The target is the KorC repressor protein from Halopseudomonas xinjiangensis.

Target sequence: MEIPPPYTPKQAYVPTVSLLPYDGGWQAPDREAVRAVLTKAKLDPRLASDFLGVSRKEVNRWTTGEGDVPFACWALLCWRAGVGFTEVWW

Starting antibody Fv: VH: EVQLVQSGPEVKKPGASIKVSCRASGYTFTDYATTWVRQAPGQGLEWMGWISLSIFSRNSAQKFQGRVTMTTDTSTSTAYMEVRSLRSDDTAVYYCARMAVGARGANEPVYWGQGTLVTVSS VL: DIVMTQSPLSLPVTLGQPASISCRSSRGPRSRFGKISVNWFQQRPGQSPRRLIHNVSNRDSGVPDRFSGSGSRTDFTLKISRVEAEDVGVYYCMQTLNFTLTFGQGTKVEIK

Folding the sequences together gives this model.
Amino acid sequence: MEIPPPYTPKQAYVPTVSLLPYDGGWQAPDREAVRAVLTKAKLDPRLASDFLGVSRKEVNRWTTGEGDVPFACWALLCWRAGVGFTEVWW
Amino acid sequence: EVQLVQSGPEVKKPGASIKVSCRASGYTFTDYATTWVRQAPGQGLEWMGWISLSIFSRNSAQKFQGRVTMTTDTSTSTAYMEVRSLRSDDTAVYYCARMAVGARGANEPVYWGQGTLVTVSS
Amino acid sequence: DIVMTQSPLSLPVTLGQPASISCRSSRGPRSRFGKISVNWFQQRPGQSPRRLIHNVSNRDSGVPDRFSGSGSRTDFTLKISRVEAEDVGVYYCMQTLNFTLTFGQGTKVEIK
Repeated sequence: MEIPPPYTPKQAYVPTVSLLPYDGGWQAPDREAVRAVLTKAKLDPRLASDFLGVSRKEVNRWTTGEGDVPFACWALLCWRAGVGFTEVWW
Repeated sequence: EVQLVQSGPEVKKPGASIKVSCRASGYTFTDYATTWVRQAPGQGLEWMGWISLSIFSRNSAQKFQGRVTMTTDTSTSTAYMEVRSLRSDDTAVYYCARMAVGARGANEPVYWGQGTLVTVSS
Repeated sequence: DIVMTQSPLSLPVTLGQPASISCRSSRGPRSRFGKISVNWFQQRPGQSPRRLIHNVSNRDSGVPDRFSGSGSRTDFTLKISRVEAEDVGVYYCMQTLNFTLTFGQGTKVEIK
């Protein structure tokens, strides 16, 4: 009987430019950061679309890199995931 | 009591890599960022980068982007900093430090490790 | 990136006399919330750095009151009102804005 190998997830890191204020040089995160924040927030694309009030197709564009997540959507996702805009880093 | 204990001194040849460890105790490791600062002999302090599990982010000084990697092991409360493609001018004491308290505080290194001397020579 | 430039880089002083160290930032290190996170560190020979002053002028706990910080906009100063033998070492200013940390070059204080 073979025991499955232990799962060792790689820790995803959010780019610091995506944590800047919108008017302070903000840049949208790449698809890997979007996927990581969605996972941390415990949201799949359907749940994310419900949470944000956008279409599932739009969320899928962010996760594939076909479109950039808007700042306000990204801020809400970060808030839900515990990755927040704080004075500590500004 | 907050403590940061670093790995011991090392001698490396040019082209090699070095991974310095920094074991934290006396605080909740995942609540704070760890920063890395180096000091070449007779020279000043040079910020290398930081890694934070509280916001799942890391940043490096532009000079080091591409050859410095910072990681953590939460099971041992240990931060790591790796420098690849070492050159003789990477000879320095490497410090880890915990950043200041609280989300409303500044991102200042307040608690420092003892330093790790890395000597790069042929 | 904000560059922090210290002067002088070497400061020989007589015991009991004042010392003054200047630090200039290449642009204002003021956050959007009005906070100026400019800090002063002391590094005694053979030791790790120690923070003395945070947020321009606030002394850390246990730092003697002969140390004071001041400044605004881009010009910042650390003063030692009367230098003691234990004050020998290198002093650094440092700023933290936009997820980066930048040190000045250091000012070596020594007794002449």

All structures and changes in binding described here are computed predictions, not measurements.

The first candidate carries Phe33Trp in CDR1 of the light chain (LC; each chain is numbered sequentially), and it comes out level with the starting design in the prediction. Neither version settles into a reliable position on the target, so the larger ring has no contacts to be judged by.

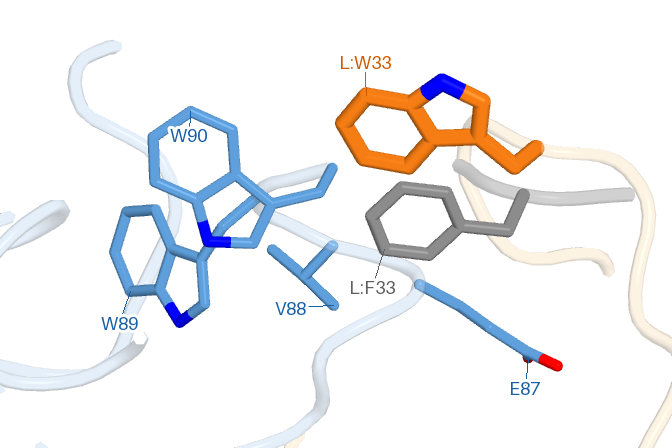
LC Phe33Trp near target Glu87 to Trp90, with the old binder overlaid on the new pose, the old side chain gray, the new one orange and the target blue. Throughout, dashed lines are the polar contacts of just the one model drawn; the text follows the consensus of the predictions, so the two can differ.

Gly102Ile, in CDR3 of the heavy chain (HC), makes no real difference to predicted binding. It puts a branched hydrophobic group where there was no side chain, but the antibody's placement remains uncertain.

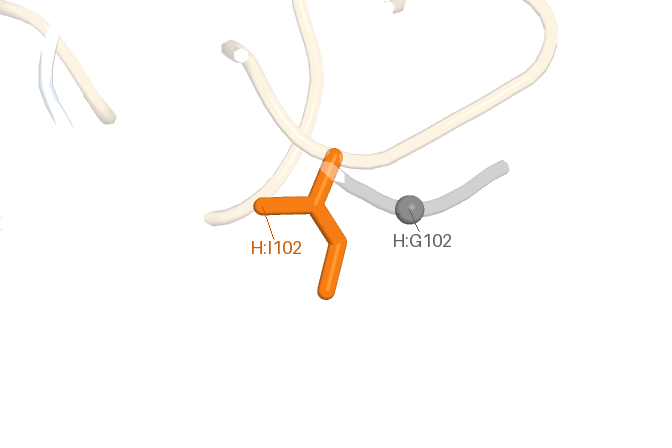
HC Gly102Ile, with the old binder overlaid on the new pose and no target residue close enough to draw.

Back in LC CDR1, Phe33Tyr also ties in the prediction. Adding a hydroxyl to the ring leaves the binding mode unresolved, and the starting design is still the baseline.

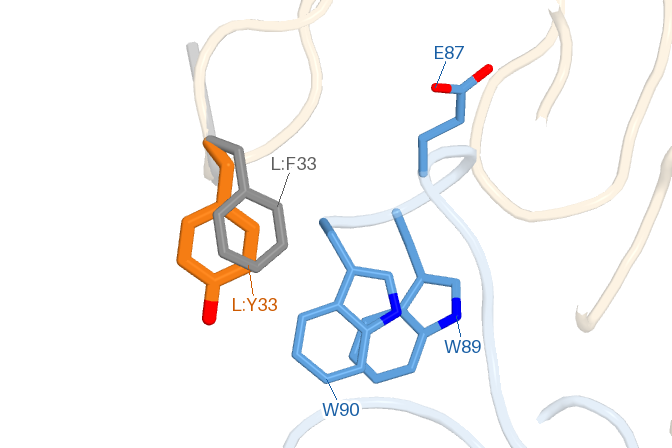
LC Phe33Tyr with target Glu87, Trp89 and Trp90.

One residue along, LC Gly34Ile is predicted to stabilize the complex greatly. The antibody now has a well-defined pose, with Ile34 nestled against the target's Pro21, Val88 and Trp89. Isoleucine offers these nonpolar residues a surface that glycine lacks, and it restricts the loop's flexibility. Either effect could help anchor the antibody. This becomes the baseline.

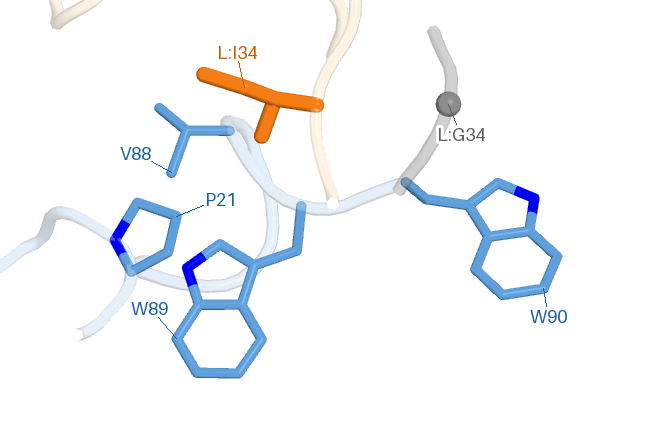
LC Gly34Ile with target Pro21, Val88, Trp89 and Trp90, the old binder overlaid on the new pose.

In HC CDR2, Ile55His leaves predicted stability about where it was. Isoleucine only grazes target Val14, Val83 and Gly84, whereas histidine hydrogen-bonds to the backbone of Gly82 and Gly84 and rests against Val83 and Thr86. However, HC Ser57 loses its hydrogen bond to the target's Val14 backbone, which may cancel the gains. Ile55 stays.

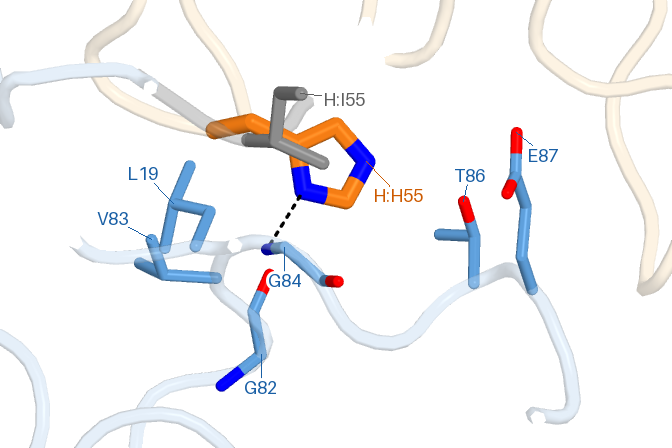
HC Ile55His with target Gly82, Val83, Gly84 and Thr86.

The next candidate combines HC Arg58Leu/LC Phe99Gly, in CDR2 and CDR3 respectively, and draws even in the prediction. Leucine lies against target Tyr13 as arginine did. Removing the phenylalanine ring gives up contact with target Thr16, Leu19 and Leu20, while HC CDR3 picks up packing and backbone hydrogen bonds at Thr86. These changes may offset each other, but the two mutations cannot be judged separately. Neither is kept.

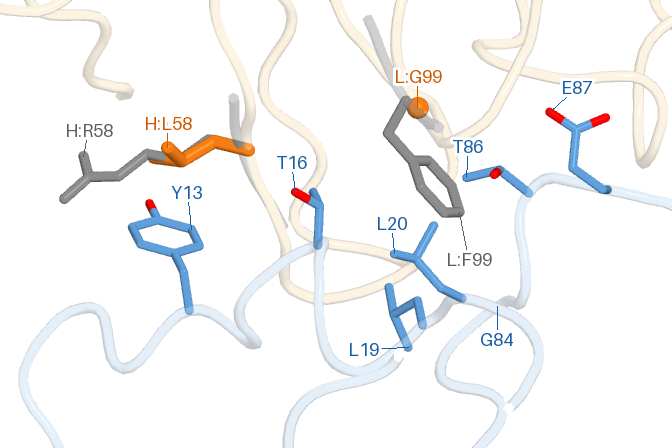
HC Arg58Leu/LC Phe99Gly with target Tyr13, Thr16, Leu19, Leu20 and Thr86.

LC Arg30Tyr, in CDR1, is predicted to destabilize the complex. Arginine lies along target Gly24 and Gly25, while tyrosine reaches only Gly24. A rigid ring may fit this loop less comfortably than a flexible chain does.

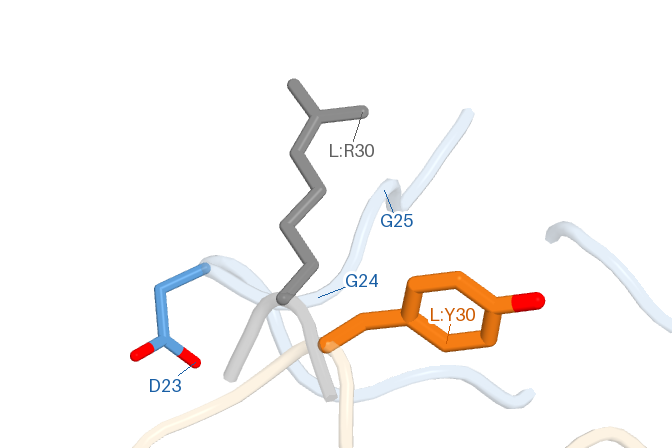
LC Arg30Tyr with target Asp23, Gly24 and Gly25.

At the same position, LC Arg30Gly is neutral in the prediction. Glycine makes only passing contact with target Asp23 and Gly24, so arginine's packing and charge appear dispensable. That suggests tyrosine's penalty comes from accommodating its ring. The baseline keeps Arg30.

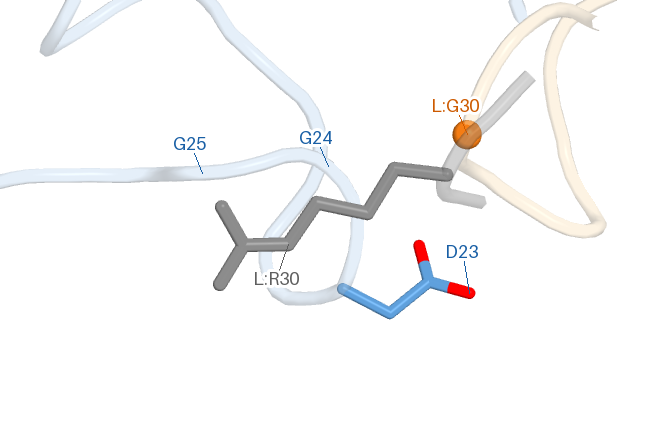
LC Arg30Gly with target Asp23, Gly24 and Gly25.

LC Phe33Ile comes out behind in the prediction. In the baseline, Phe33 leans on target Asp23 and forms a backbone-to-backbone hydrogen bond with Trp90. Isoleucine keeps neither and only brushes Trp90, while LC Arg30 and Ser31 also lose some packing. Hydrophobicity alone seems insufficient here, and a flat ring may hold the loop in better register.

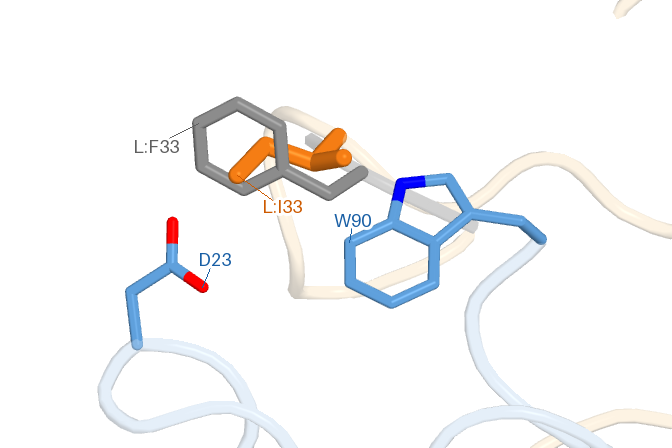
LC Phe33Ile with target Asp23 and Trp90.

In the same loop, LC Ser31Tyr is predicted to weaken the complex. The small serine fits against target Pro21 and Asp23 and hydrogen-bonds to the latter. Tyrosine hardly engages Asp23, and LC Arg32 and Phe33 lose their contacts with that residue too. The ring is probably too bulky for such a close approach.

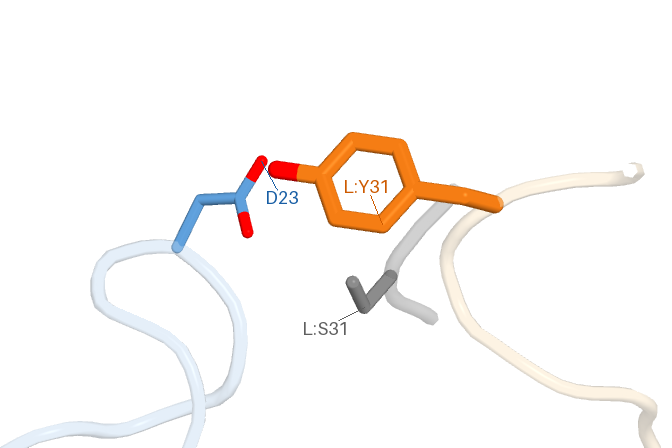
LC Ser31Tyr with target Asp23, the old binder overlaid on the new pose.

HC Ser57Glu, in CDR2, falls behind the baseline in the prediction. Serine hydrogen-bonds to the backbone of target Val14, and glutamate trades that bond for contact with Thr16. A new hydrogen bond from HC Arg58 to target Tyr13 does not make up the difference. A short hydroxyl side chain seems to suit this stretch of backbone better than a long, charged one.

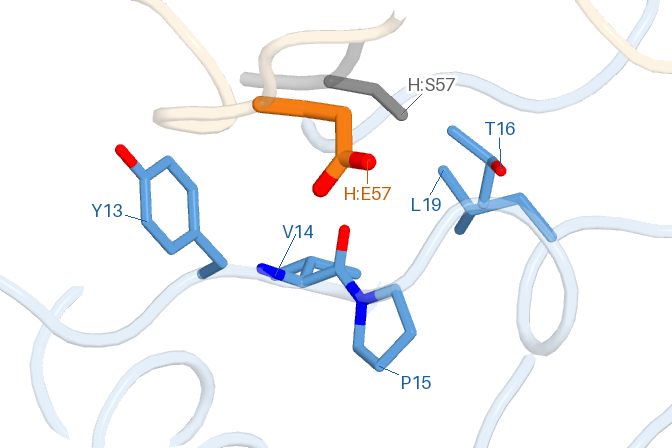
HC Ser57Glu with target Tyr13, Val14, Pro15, Thr16 and Leu19.

LC Phe33Trp returns, now alongside Ile34, and is predicted to stabilize the complex. Tryptophan preserves the backbone hydrogen bond with target Trp90 and gives up the contact with Asp23, while LC Lys35 gains packing against Trp90. The broader ring may seat the loop better. A mutation that was neutral without a defined pose can thus matter once there is one, and Trp33 joins the baseline.

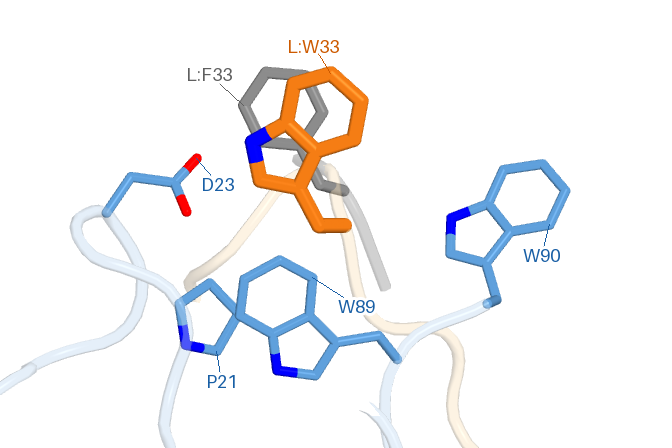
LC Phe33Trp with target Pro21, Asp23, Trp89 and Trp90, the old binder overlaid on the new pose.

From there, LC Trp33His comes out far behind in the prediction. The backbone bond to target Trp90 disappears, leaving only glancing contacts with Asp23, Val88 and Trp89. Histidine is aromatic but smaller and more polar. Taken with the isoleucine result, this suggests that the position needs a ring that is both large and hydrophobic.

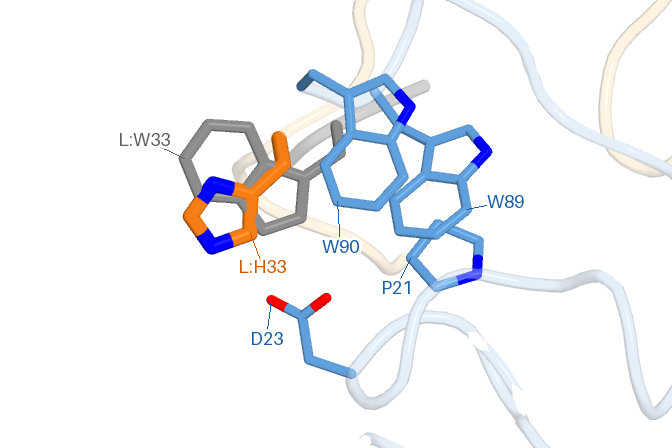
LC Trp33His with target Pro21, Asp23, Trp89 and Trp90.

In HC CDR2, Phe56Leu comes out ahead in the prediction. Leucine retains the backbone hydrogen bond with target Val14 and the contacts with Ala36 and Lys40 on a helix, and it adds packing against Val14 and Val83. HC Leu53 also reaches target Gln11. The smaller, branched side chain probably fits among the valines better than a flat ring, and it is carried forward.

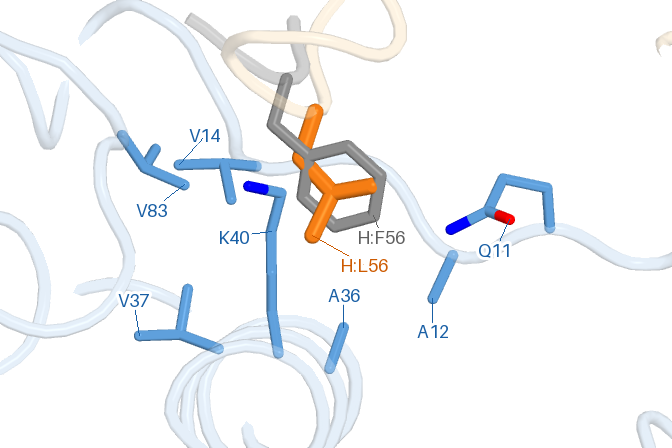
HC Phe56Leu with target Gln11, Val14, Ala36, Lys40 and Val83.

The HC CDR3 pair Gly105Ser/Glu108Arg is predicted to stabilize the complex. Gly105 only skims target Thr86, but serine hydrogen-bonds to Glu87 through both its side chain and its backbone. HC Gly102 and Ala103 also gain backbone bonds to Glu87, and HC Ser54 gains one to Gly84, although some contacts with Thr86 and Lys40 are lost.

HC position 108 makes no lasting target contact in either form, but reversing its charge could affect the loop's shape or its attraction to acidic residues. Neither mutation is tested alone, so the credit is shared, and both enter the baseline.

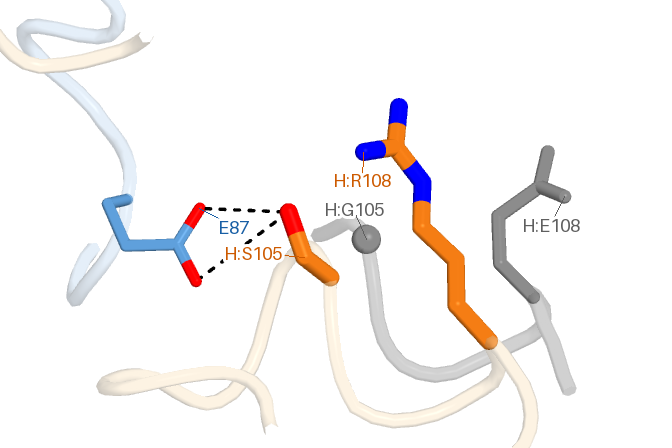
HC Gly105Ser/Glu108Arg with target Glu87.

HC Ser57Asp is predicted to destabilize the complex severely. Aspartate hydrogen-bonds to target Thr16 and touches Leu19, but the bond to the Val14 backbone goes, as do those from HC Ser54 to Gly84 and from HC Gly102 to Glu87. Both acidic replacements fare badly here, so length alone is an unlikely cause. A carboxylate cannot donate a hydrogen bond as serine does, and it is costly to bury.

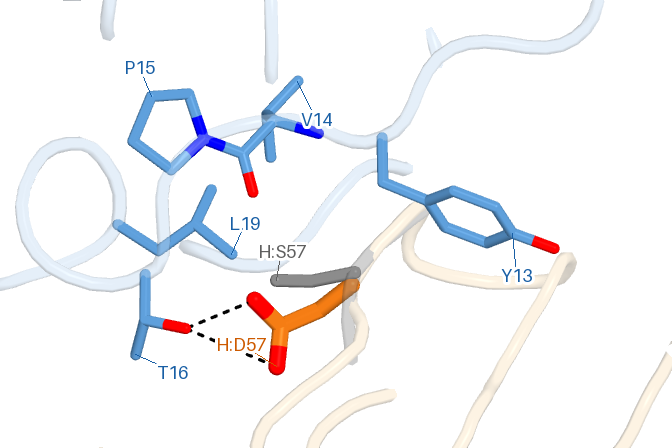
HC Ser57Asp with target Val14, Thr16 and Leu19.

Earlier in that loop, HC Ile51Glu has no clear effect on predicted binding. Glutamate maintains the packing against target Tyr13 and adds a hydrogen bond to it. The bond may only repay the cost of drawing a charge out of water, and Ile51 remains.

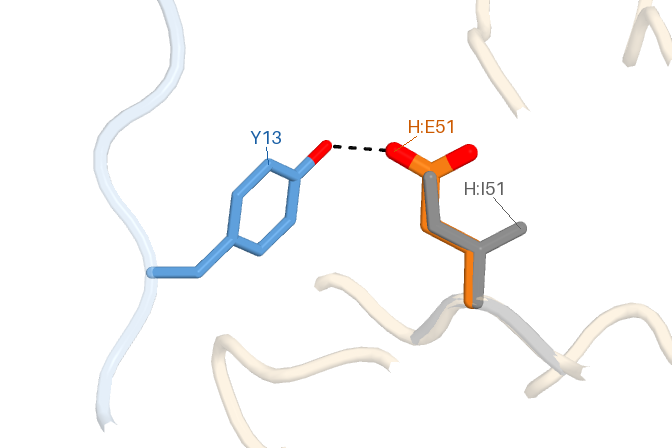
HC Ile51Glu with target Tyr13.

LC Ser31Gly finishes level with the baseline in the prediction. Serine's packing against target Pro21 and Asp23 and its hydrogen bond are lost, but the backbone of LC Arg32 now bonds to Asp23, amid other small rearrangements. Since tyrosine is penalized here, staying small seems to matter more than having a hydroxyl. Ser31 is retained.

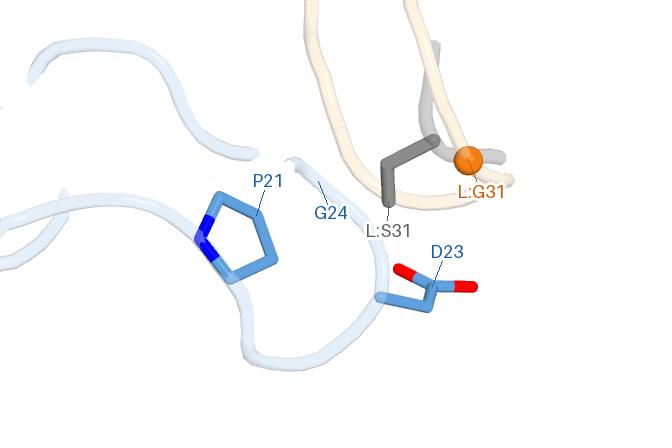
LC Ser31Gly with target Pro21, Asp23 and Gly24.

The best design overall carries LC Phe33Trp/Gly34Ile and HC Phe56Leu/Gly105Ser/Glu108Arg. It comes out far ahead of the start in the prediction, with a confidently modelled interface.

Final sequence: VH: EVQLVQSGPEVKKPGASIKVSCRASGYTFTDYATTWVRQAPGQGLEWMGWISLSILSRNSAQKFQGRVTMTTDTSTSTAYMEVRSLRSDDTAVYYCARMAVGARSANRPVYWGQGTLVTVSS VL: DIVMTQSPLSLPVTLGQPASISCRSSRGPRSRWIKISVNWFQQRPGQSPRRLIHNVSNRDSGVPDRFSGSGSRTDFTLKISRVEAEDVGVYYCMQTLNFTLTFGQGTKVEIK

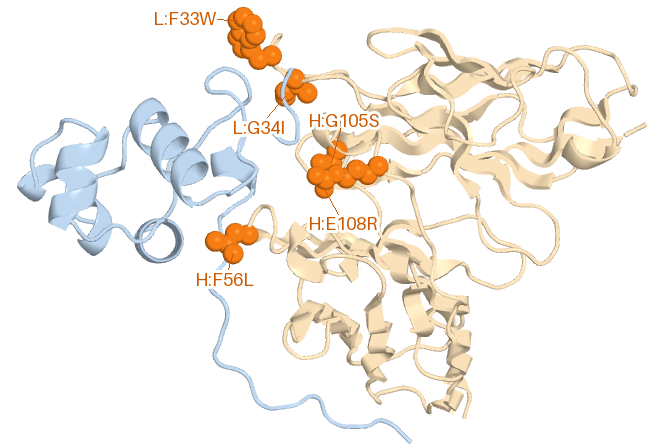
The final complex, with the target pale blue, the binder pale orange and the side chains that differ from the start as orange spheres.

Against KorC, the predictions favor a binder that combines hydrophobic packing with hydrogen bonds to the target's backbone. In LC CDR1, they favor isoleucine at 34 and a large hydrophobic ring at 33, with tryptophan the best tried. Both lie against target Pro21 in the final model, while the backbones of LC Trp33 and Lys35 pair with target Trp90 and Val88. LC Phe99 covers target Thr16, Leu19, Leu20 and Val88, though it is not shown to be essential.

In HC CDR2, the preference is for leucine at 56, between target Val14 and Val83, and a small hydrogen-bond donor such as serine at 57, facing the Val14 backbone. HC residues 102 to 105 form a hydrogen-bond network centered on target Glu87, with Arg104 also reaching Thr86, Trp89 and Trp90. Here Ser105 and Arg108 are favored as a pair.

The predictions argue against acidic side chains at HC 57, bulky rings like tyrosine at LC 30 and 31, and isoleucine or histidine at LC 33. Extra hydrogen bonds at HC 51 and 55 bring no predicted gain, so a new contact has to be weighed against what it displaces.